# Reading a nanobody interface with HigB

The target is HigB, a bacterial mRNA interferase.

Target sequence: MRIIKAATIREMAHDHPRAEMALVRWLRISKAARWRHLAEVRTAFRAADEVKVASGRTVVVFNIGGNKNRLIAAIHYNMGKLYVLGFMSHREYSLDRWKESL

Starting nanobody, numbered sequentially along the chain: DVQLQESGGGSVQAGGSLTLSCTASGLTSSIVGMGWYRQAPGKERELIATIIFPGPPKYKDSVQGRFIITRDNTGDNTKSTVTLQMNRLKPEDTAVYYCNTVGITRFRHTWGQGTRVTVSS

Predicted structure:
Amino acid sequence: MRIIKAATIREMAHDHPRAEMALVRWLRISKAARWRHLAEVRTAFRAADEVKVASGRTVVVFNIGGNKNRLIAAIHYNMGKLYVLGFMSHREYSLDRWKESL
Amino acid sequence: DVQLQESGGGSVQAGGSLTLSCTASGLTSSIVGMGWYRQAPGKERELIATIIFPGPPKYKDSVQGRFIITRDNTGDNTKSTVTLQMNRLKPEDTAVYYCNTVGITRFRHTWGQGTRVTVSS
Repeated sequence: MRIIKAATIREMAHDHPRAEMALVRWLRISKAARWRHLAEVRTAFRAADEVKVASGRTVVVFNIGGNKNRLIAAIHYNMGKLYVLGFMSHREYSLDRWKESL
Repeated sequence: DVQLQESGGGSVQAGGSLTLSCTASGLTSSIVGMGWYRQAPGKERELIATIIFPGPPKYKDSVQGRFIITRDNTGDNTKSTVTLQMNRLKPEDTAVYYCNTVGITRFRHTWGQGTRVTVSS
């Protein structure tokens, strides 16, 4: 997938040292992949899930560093593009406030 | 961090058109999206139109086909501008319209001051 932007993942890794290895692994796998739908994403990231947000868009949520953090992305499967939107703790994610922002 | 400047509000008769504009300046590389919300008297602020990245815009059903949000990618890379073309306006569209930006990572909102739109019968 073309990651937009890979530099954002590197910044997140710098700001979150405990998640760095998981973020770097996520970036490597996602860059090498050519996912066409969620089922293919789940072959690499079993816990990946689709979430509908306030705008009516669907985003994909990844577990990073086990169950500690969530990476939020928009995937345009037909274009082979993945847009990095957000990264937050499991606690922040579970409050569901982030869904109202998208 | 990010500064917002809104323009284009006013009064119009039903069936008329207005164009709202919003420019975000400052750290615009930290923005994942921009949008328009509105708040009618006695109601909660509601999302009406958004753009996230170069992806397609999304609209609330009540404005679908009448409102057009466009992102201007021309000019200075330190600024991001969106317009809201509002066509076939109805009295129900009367509200204060707020531009906003959505920040990367934790999706923090930055809000404009609001611009009033009044649609009379």

All structures and outcomes here come from computation, so every statement about binding is a prediction rather than a measurement.

## Step 1: p.Ile51Val/p.Ile52Ser/p.Phe53Ala/p.Phe107Leu

In the binder's CDR2, Ile51 grazes HigB's Arg57, Ile52 rests against it, and Phe53 brushes HigB's Tyr83. In CDR3, Phe107 sits among the target's Ile72, Leu85, Gly86, Met88, Trp98, Ser101 and Leu102, with a backbone hydrogen bond to Ser101.

The variant comes out behind its parent, the starting design, in the prediction. No reliable pose emerges. Every swap shrinks a nonpolar side chain, so lost packing is a plausible cause.

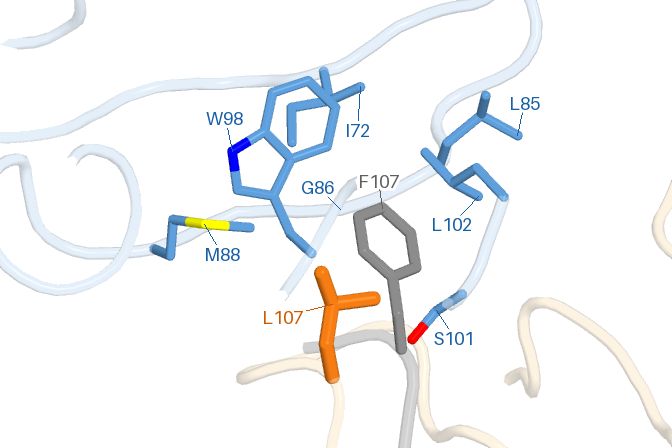
The p.Phe107Leu swap near HigB's Leu85, Met88 and Trp98, with the old side chain gray, the new one orange and target residues blue. Dashes in these pictures mark polar contacts in a single prediction; only those that persist from model to model count as bonds in the text.

## Step 2: p.Phe107Ile

Only binder Phe107 changes, in the largely hydrophobic pocket around HigB's Met88 and Trp98.

The prediction puts isoleucine behind, with no dependable pose. Hydrophobicity alone seems insufficient: a side chain branched near the backbone probably cannot fill the space of a flat ring.

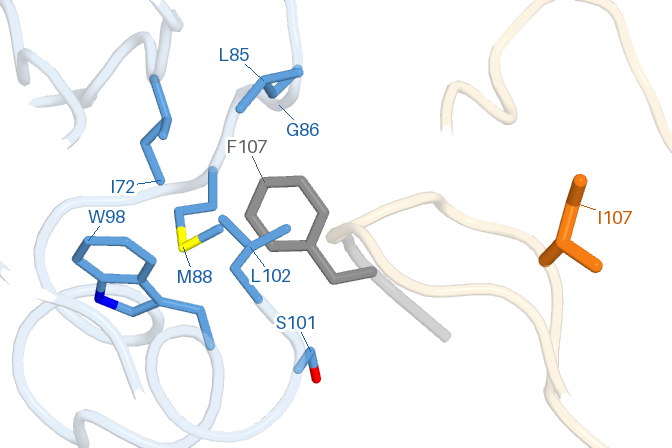
The p.Phe107Ile variant laid onto the parent's pose, near HigB's Met88, Trp98 and Leu102.

## Step 3: p.Gly33Arg/p.Phe53Leu/p.Pro54Gly/p.Lys58Asn

Binder Gly33, in CDR1, has no lasting contact. In CDR2, Phe53 brushes HigB's Tyr83, Pro54 leans on that ring, and Lys58 lies against HigB's Arg57.

This combination comes out far ahead in the prediction and becomes the parent. The pose shifts. Leu53 packs against the target's Tyr83 and Leu85 and makes a backbone hydrogen bond to Arg57, while the Gly54 backbone bonds to HigB's Arg57 and His76. Arg33 grazes target Glu100 and Ser101, and Asn58 grazes target Ser55. Binder Ile104 gains HigB's Met12 and Val84, although several earlier contacts with Arg57 disappear.

Exchanging rigid proline for glycine may let CDR2 settle against the target's strands, but no swap can be credited individually.

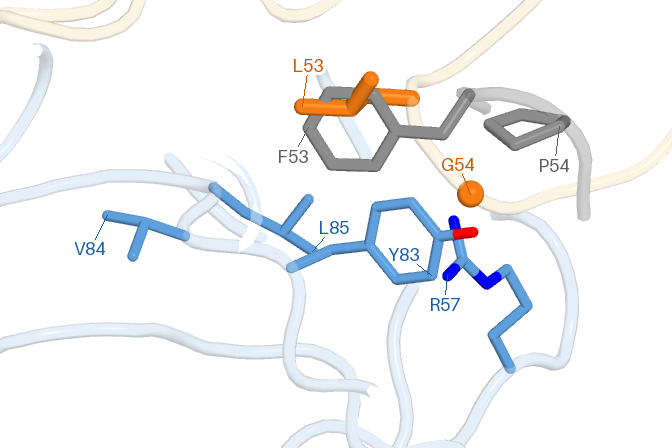
The p.Phe53Leu/p.Pro54Gly swaps beside HigB's Arg57, Tyr83 and Leu85.

## Step 4: p.Thr28Ser/p.Val32Thr/p.Arg33Tyr/p.Ile52Leu

Binder Thr28 skims HigB's Glu11, and Arg33 skims its Glu100 and Ser101. Val32 and Ile52 rest on the target's Leu85 and Leu102, respectively.

In the prediction, the variant falls far behind. In a shifted pose, Ser28 has no stable partner, Thr32 bonds to the backbone of HigB's Val84, and Tyr33 bonds to that of Ser101 while touching Leu102. Leu52 moves to target Arg57 and Tyr83, and binder Leu53 loses its hold on both. The new hydrogen bonds apparently cannot repay the disrupted packing.

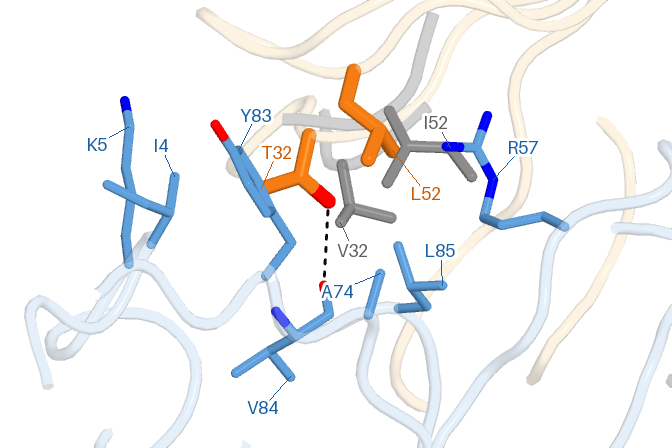
The p.Val32Thr/p.Ile52Leu swaps near HigB's Arg57, Tyr83, Val84 and Leu85, with the parent laid onto the new pose.

## Step 5: p.Arg106Gly

The binder's Arg106, in CDR3, only lightly touches HigB's Phe87 and Glu92.

Glycine comes out behind in the prediction. It still grazes Phe87, but binder Ser30 and Leu53 lose backbone hydrogen bonds to the target's Glu11 and Arg57. The weak local contacts hardly explain this. Arginine may offer attraction to Glu92, or glycine may loosen the loop.

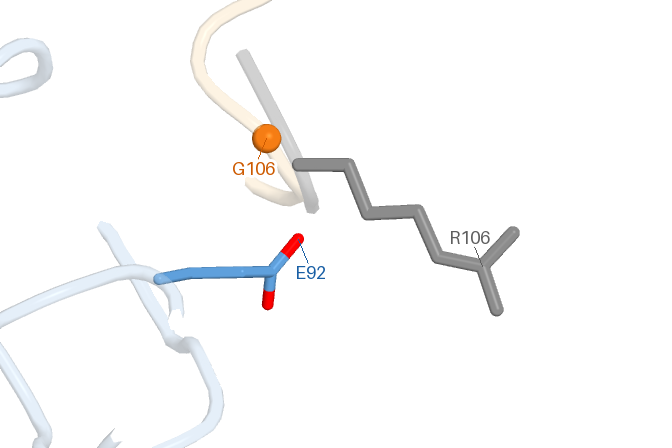
The p.Arg106Gly swap beside HigB's Glu92.

## Step 6: p.Gly54Leu/p.Ile104Leu

Binder Gly54 makes backbone hydrogen bonds to HigB's Arg57 and His76. Ile104, in CDR3, nestles between the target's helical Thr8 and Met12 and its strand residues Val84 and Leu85.

The pair lands far behind in the prediction. The pose moves, leaving Leu54 merely brushing target Tyr83. Leu104 keeps HigB's Thr8 and Met12 but trades Val84 and Leu85 for Glu11 and Gly86. A side chain at 54 may obstruct the backbone's approach, or leucine may fit 104 less well.

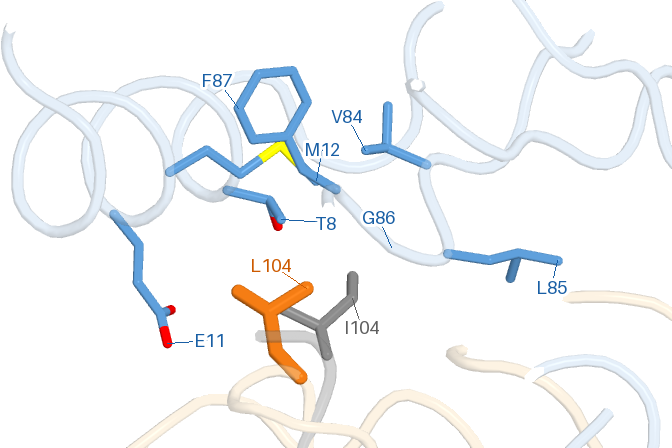
The p.Ile104Leu swap among HigB's Thr8, Met12, Val84 and Leu85.

## Step 7: p.Arg33Gln/p.Gly54Asp/p.Val102Ile/p.Phe107Tyr

Binder Arg33 and CDR3's Val102 both graze HigB's Ser101. Gly54 bonds to the target's Arg57 and His76, and Phe107 fills its pocket.

The prediction leaves this variant far behind. In a shifted pose, Asp54 forms a salt bridge with HigB's Lys81 and a hydrogen bond to Tyr83. Gln33 and Ile102 engage target Ser101, and Tyr107 stays in the pocket, bonding to the backbone of target Leu85. However, binder Leu53 and Ile52 lose contacts, suggesting that the added polar interactions come at the expense of overall fit.

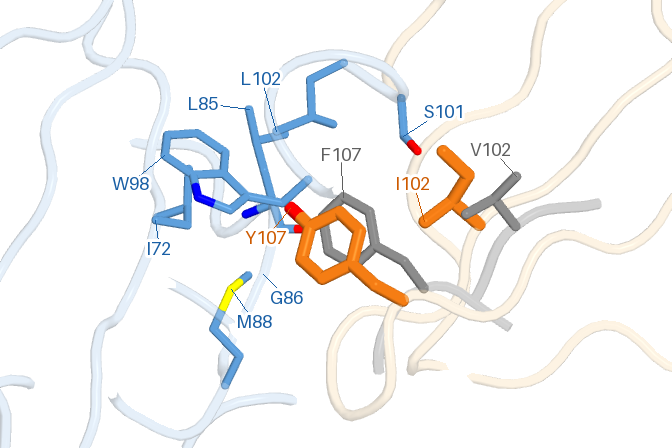
The p.Val102Ile/p.Phe107Tyr swaps near HigB's Leu85, Trp98 and Ser101.

## Step 8: p.Val102Thr/p.Arg106Ile

Both binder residues make only glancing contacts, Val102 with HigB's Ser101 and Arg106 with its Phe87 and Glu92.

Together the swaps come out behind in the prediction. Thr102 still grazes Ser101, but in the shifted pose Ile106 meets the target's Gly86, Met88, Trp98 and Leu102, the pocket Phe107 uses in the parent. A hydrophobic neighbor may compete for that site and pull CDR3 out of register.

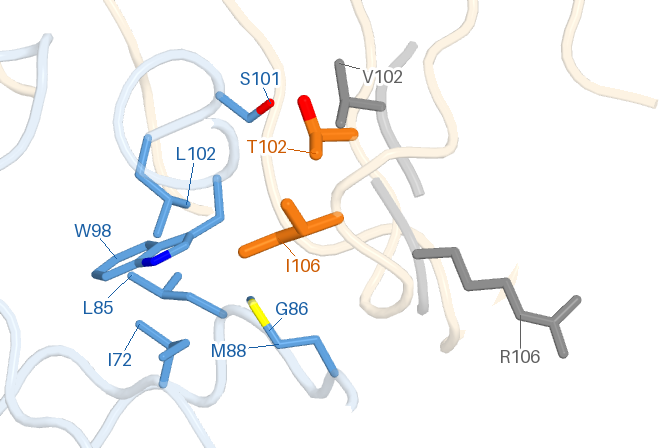
The p.Val102Thr/p.Arg106Ile swaps near HigB's Met88, Trp98 and Ser101.

## Step 9: p.Phe107Val

In this parent, binder Phe107 contacts HigB's Leu85, Gly86, Met88, Trp98, Ser101 and Leu102.

Valine ends up far behind in the prediction, without a credible pose. Branched like isoleucine and smaller still, it probably leaves much of the pocket empty.

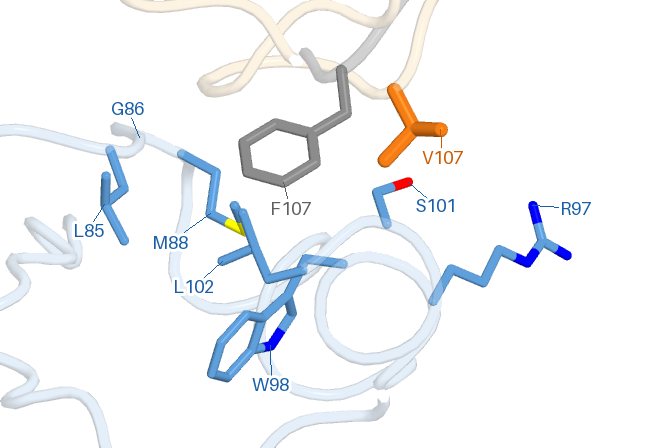
The p.Phe107Val variant laid onto the parent's pose, near HigB's Met88, Trp98 and Leu102.

## Step 10: p.Ser30Ile/p.Val32Tyr/p.Phe107Trp/p.His109Arg

In CDR1, the Ser30 backbone bonds to HigB's Glu11, and Val32 rests on its Leu85. In CDR3, Phe107 occupies the pocket and His109 skims target Ser101.

This set comes out far behind in the prediction. The nanobody docks differently: Trp107 lies on HigB's Thr8, Met12 and Leu85, Tyr32 bonds to its Asp15 and His16, Ile30 meets its Arg97, and Arg109 pairs with its Glu11. The larger side chains may not fit the parent's arrangement, though the blame cannot be apportioned.

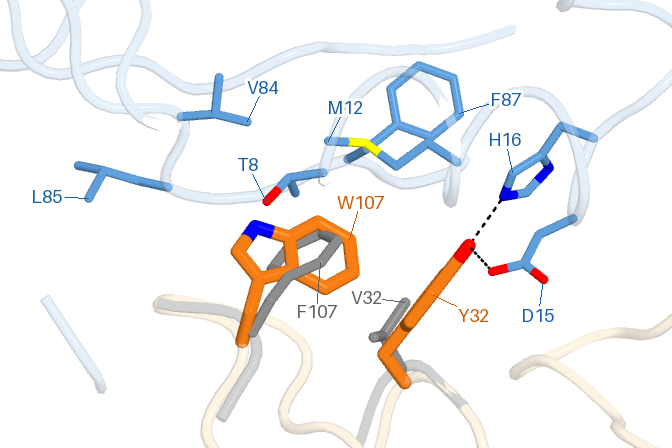
The p.Val32Tyr/p.Phe107Trp swaps near HigB's Met12, Asp15, His16 and Leu85, with the parent laid onto the new pose.

## Step 11: p.Arg33Glu/p.Gly54Asp/p.Gly55Glu/p.Ile104Leu

Binder Arg33 lies near HigB's Glu100 and Ser101. Gly54 bonds to target Arg57 and His76, Gly55 grazes Arg57, and Ile104 sits against the target's Thr8, Met12, Val84 and Leu85.

The prediction places the variant far behind and yields no trustworthy pose. Glu33 might be repelled by HigB's Glu100, and replacing both glycines could restrict CDR2.

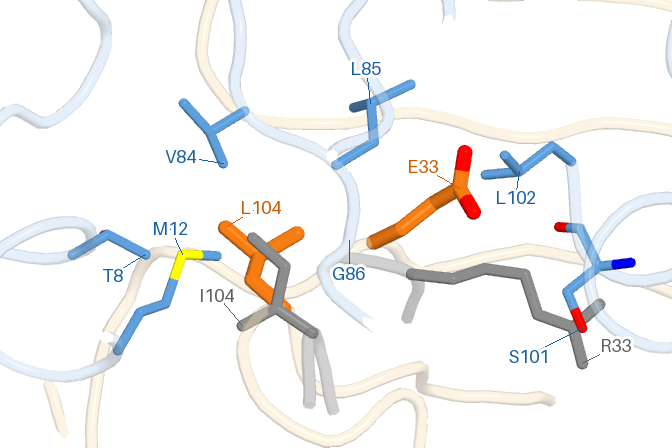
The p.Arg33Glu/p.Ile104Leu swaps near HigB's Met12, Leu85 and Ser101.

## Step 12: p.Thr28Val/p.His109Gln

These binder positions are peripheral: Thr28 just reaches HigB's Glu11, and His109 just reaches its Ser101.

The pair comes out ahead in the prediction and is carried forward as the parent. Val28 grazes target Lys5, while Gln109 has no persistent contact. Binder Leu53 and Ile104 gain packing on HigB's Lys5 and Gly86, respectively, but Ser30 loses its hydrogen bond and binder Arg71 approaches the like-charged Lys5. These mixed changes do not clearly explain the gain.

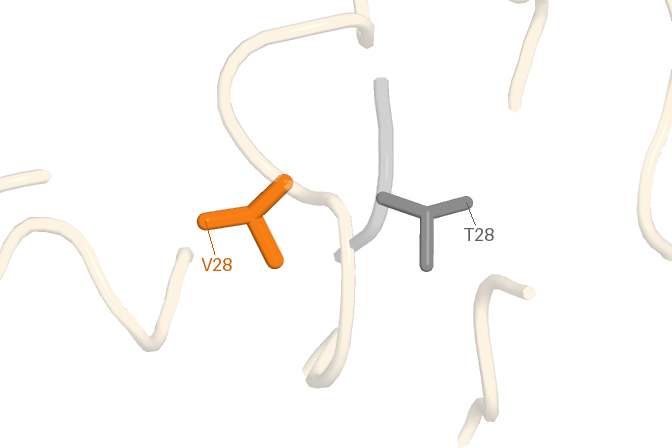
The p.Thr28Val swap, with the previous parent laid onto the new pose and no target residue close enough to draw.

## Step 13: p.Ser30Asp/p.Gly54Tyr/p.Gly55Arg/p.Phe107Tyr

Binder Ser30 now only brushes HigB's Glu11. Gly54 bonds to target Arg57 and His76, Gly55 skims Arg57, and Phe107 remains in the pocket.

The variant trails far behind in the prediction, with no convincing pose. Asp30 near HigB's Glu11 and Arg55 near its Arg57 could each bring like charges together, while the tyrosines may crowd their sites.

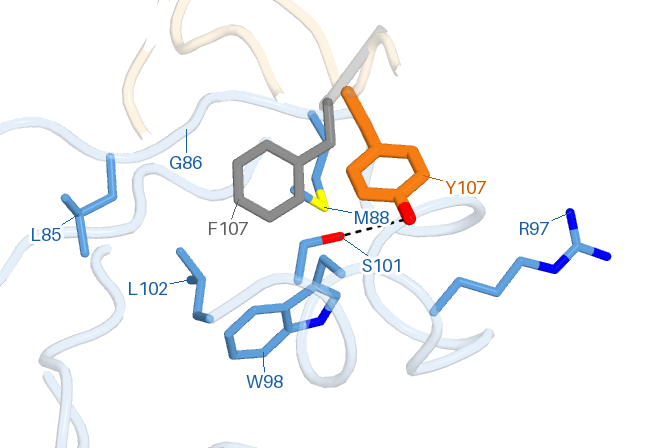
The p.Phe107Tyr swap near HigB's Leu85, Met88 and Trp98.

## Step 14: p.Phe107Leu

This swap now appears alone, replacing the binder ring that spans HigB's Leu85, Met88, Trp98 and Leu102.

Leucine comes out behind in the prediction. It retains much of the pocket and makes a backbone hydrogen bond to target Ser101, but loses Leu85 as the pose shifts. It seems a partial substitute that lacks the ring's reach.

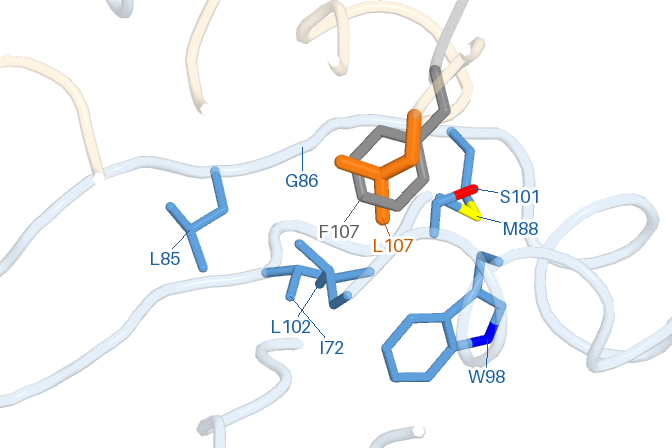
The p.Phe107Leu swap among HigB's Leu85, Met88, Trp98 and Leu102.

## Step 15: p.Thr105Asp/p.Arg106Pro

In CDR3, Thr105 touches and hydrogen-bonds to HigB's Asp15. Arg106 lies against the target's Glu92 and pairs backbone to backbone with its Phe87.

In the prediction these swaps drop far behind, and no pose is well supported. Asp105 would face another carboxylate, and proline lacks the backbone NH used in strand pairing. Either could be responsible.

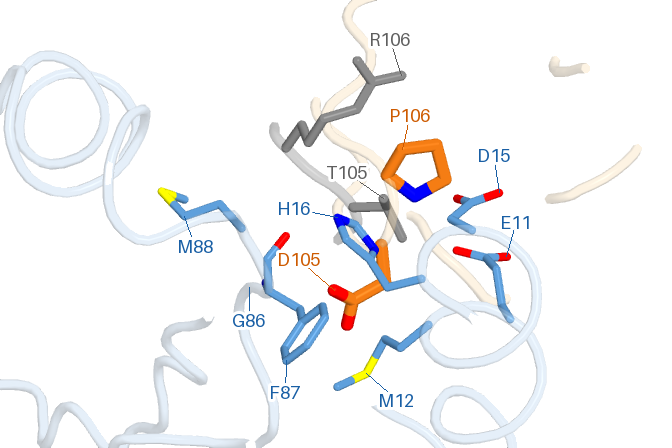
The p.Thr105Asp/p.Arg106Pro variant laid onto the parent's pose, near HigB's Asp15 and Phe87.

## Step 16: p.Val28Ile/p.Phe107Asp

Binder Val28 lightly contacts HigB's Lys5, while Phe107 is enclosed by the pocket around target Trp98.

The variant comes out far behind in the prediction. Neither new residue keeps a stable contact, and binder Leu53 leaves HigB's Lys5 and Leu85. Aspartate is the likelier cause, since burying a small charged group among nonpolar residues is costly.

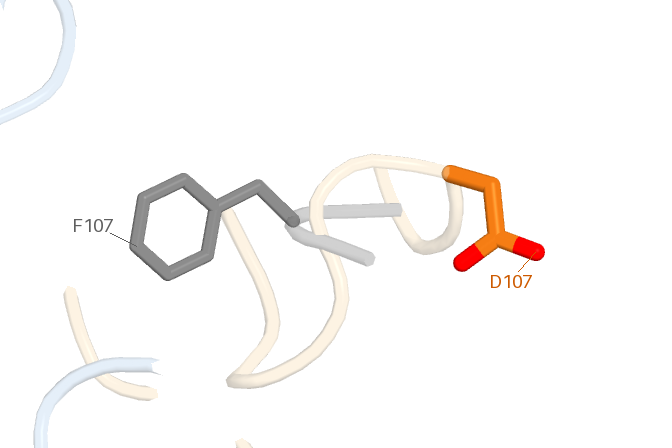
The p.Phe107Asp swap, with the parent laid onto the new pose and no target residue close enough to draw.

## Step 17: p.Ile52Thr

The binder's Ile52, in CDR2, rests against HigB's Leu102.

Threonine comes out about level in the prediction, and the parent is retained. Thr52 only skims the target's Arg57, Leu85 and Leu102, suggesting that isoleucine's packing here contributes little.

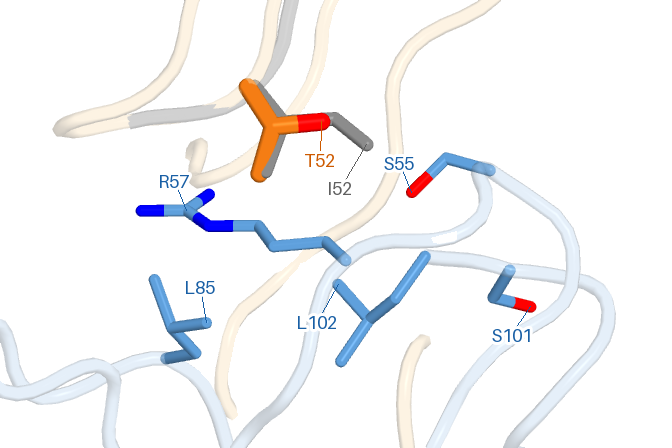
The p.Ile52Thr swap near HigB's Arg57, Leu85 and Leu102.

## Step 18: p.Arg33Gln/p.Gly55Asn/p.Asn58Tyr/p.Phe107Tyr

Binder Arg33 now touches HigB's Ser101 and bonds to its backbone. Gly55 and Asn58 graze target Arg57 and Ser55, respectively, and Phe107 holds the pocket.

The prediction sets this variant far behind, with its pose unresolved. Tyrosine's hydroxyl may suit the pocket poorly, but it has only appeared alongside other swaps, so that remains an inference.

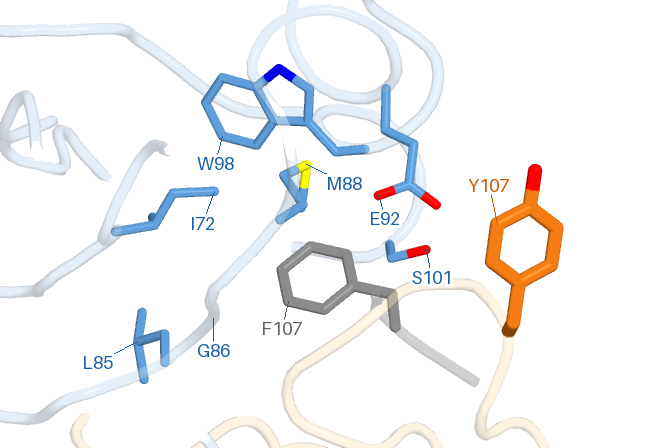
The p.Phe107Tyr swap near HigB's Met88 and Trp98, with the variant laid onto the parent's pose.

## Step 19: p.Ser30Arg

Binder Ser30, in CDR1, makes only slight contact with Glu11 on a HigB helix.

Arginine comes out ahead in the prediction and is kept. Arg30 forms a salt bridge with the target's Asp15, and binder Arg71 no longer sits near target Lys5, though Leu53 also loses that contact. A long, positive side chain probably suits this acidic helix face.

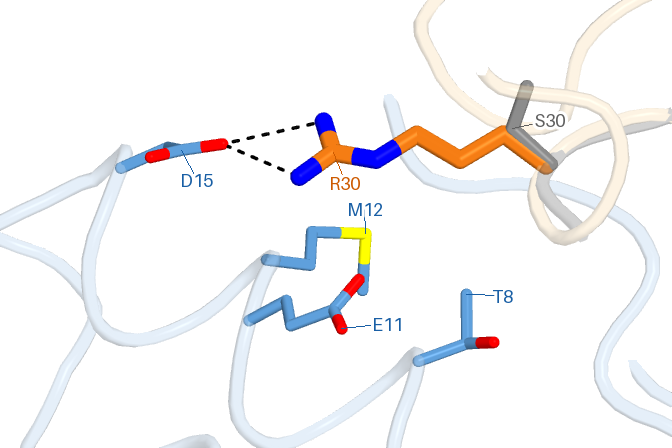
The p.Ser30Arg swap beside HigB's Glu11 and Asp15.

## The resulting design and what HigB favors

The best design combines steps 3, 12 and 19, giving p.Thr28Val/p.Ser30Arg/p.Gly33Arg/p.Phe53Leu/p.Pro54Gly/p.Lys58Asn/p.His109Gln. It comes out far ahead of the start in the prediction, with a confidently modelled interface.

Final sequence: DVQLQESGGGSVQAGGSLTLSCTASGLVSRIVRMGWYRQAPGKERELIATIILGGPPNYKDSVQGRFIITRDNTGDNTKSTVTLQMNRLKPEDTAVYYCNTVGITRFRQTWGQGTRVTVSS

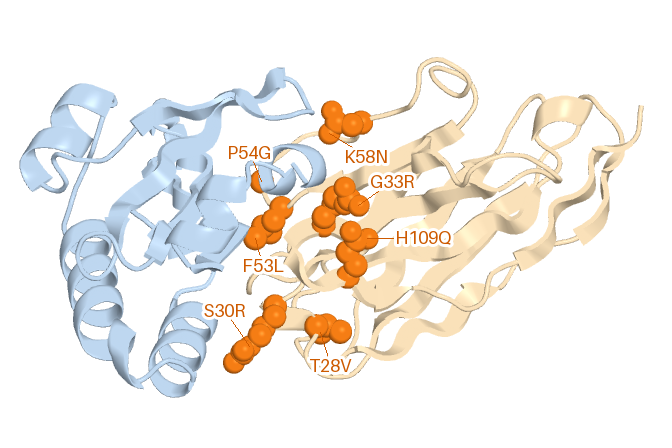
The final complex, with HigB pale blue, the nanobody pale orange and side chains that differ from the start as orange spheres.

The predictions favor a hydrophobic center built on CDR3. Binder position 107 does best as phenylalanine, in HigB's pocket around Leu85, Met88, Trp98 and Leu102. Ile104 covers the target's Met12, Val84, Leu85 and Gly86, and the backbones of binder 104 and 106 pair with target Phe87. Binder Val32 and Leu53 extend the packing over HigB's Leu85, with Leu53 also on Tyr83, while Gly54 offers its backbone to target His76. Support for residues 32, 53, 54 and 104 comes only from combined swaps. Position 52 tolerates threonine.

Around that center, the predictions favor arginine at binder positions 30 and 106, opposite HigB's Asp15 and Glu92. Binder Arg33 bonds to the backbone of target Ser101, although its contribution is not isolated.

The predictions argue against smaller aliphatic residues at binder 107 and glycine at 106. With less certainty, they also disfavor tyrosine, tryptophan or aspartate at 107, proline or isoleucine at 106, replacing Gly54, and acidic residues facing HigB's acidic patches.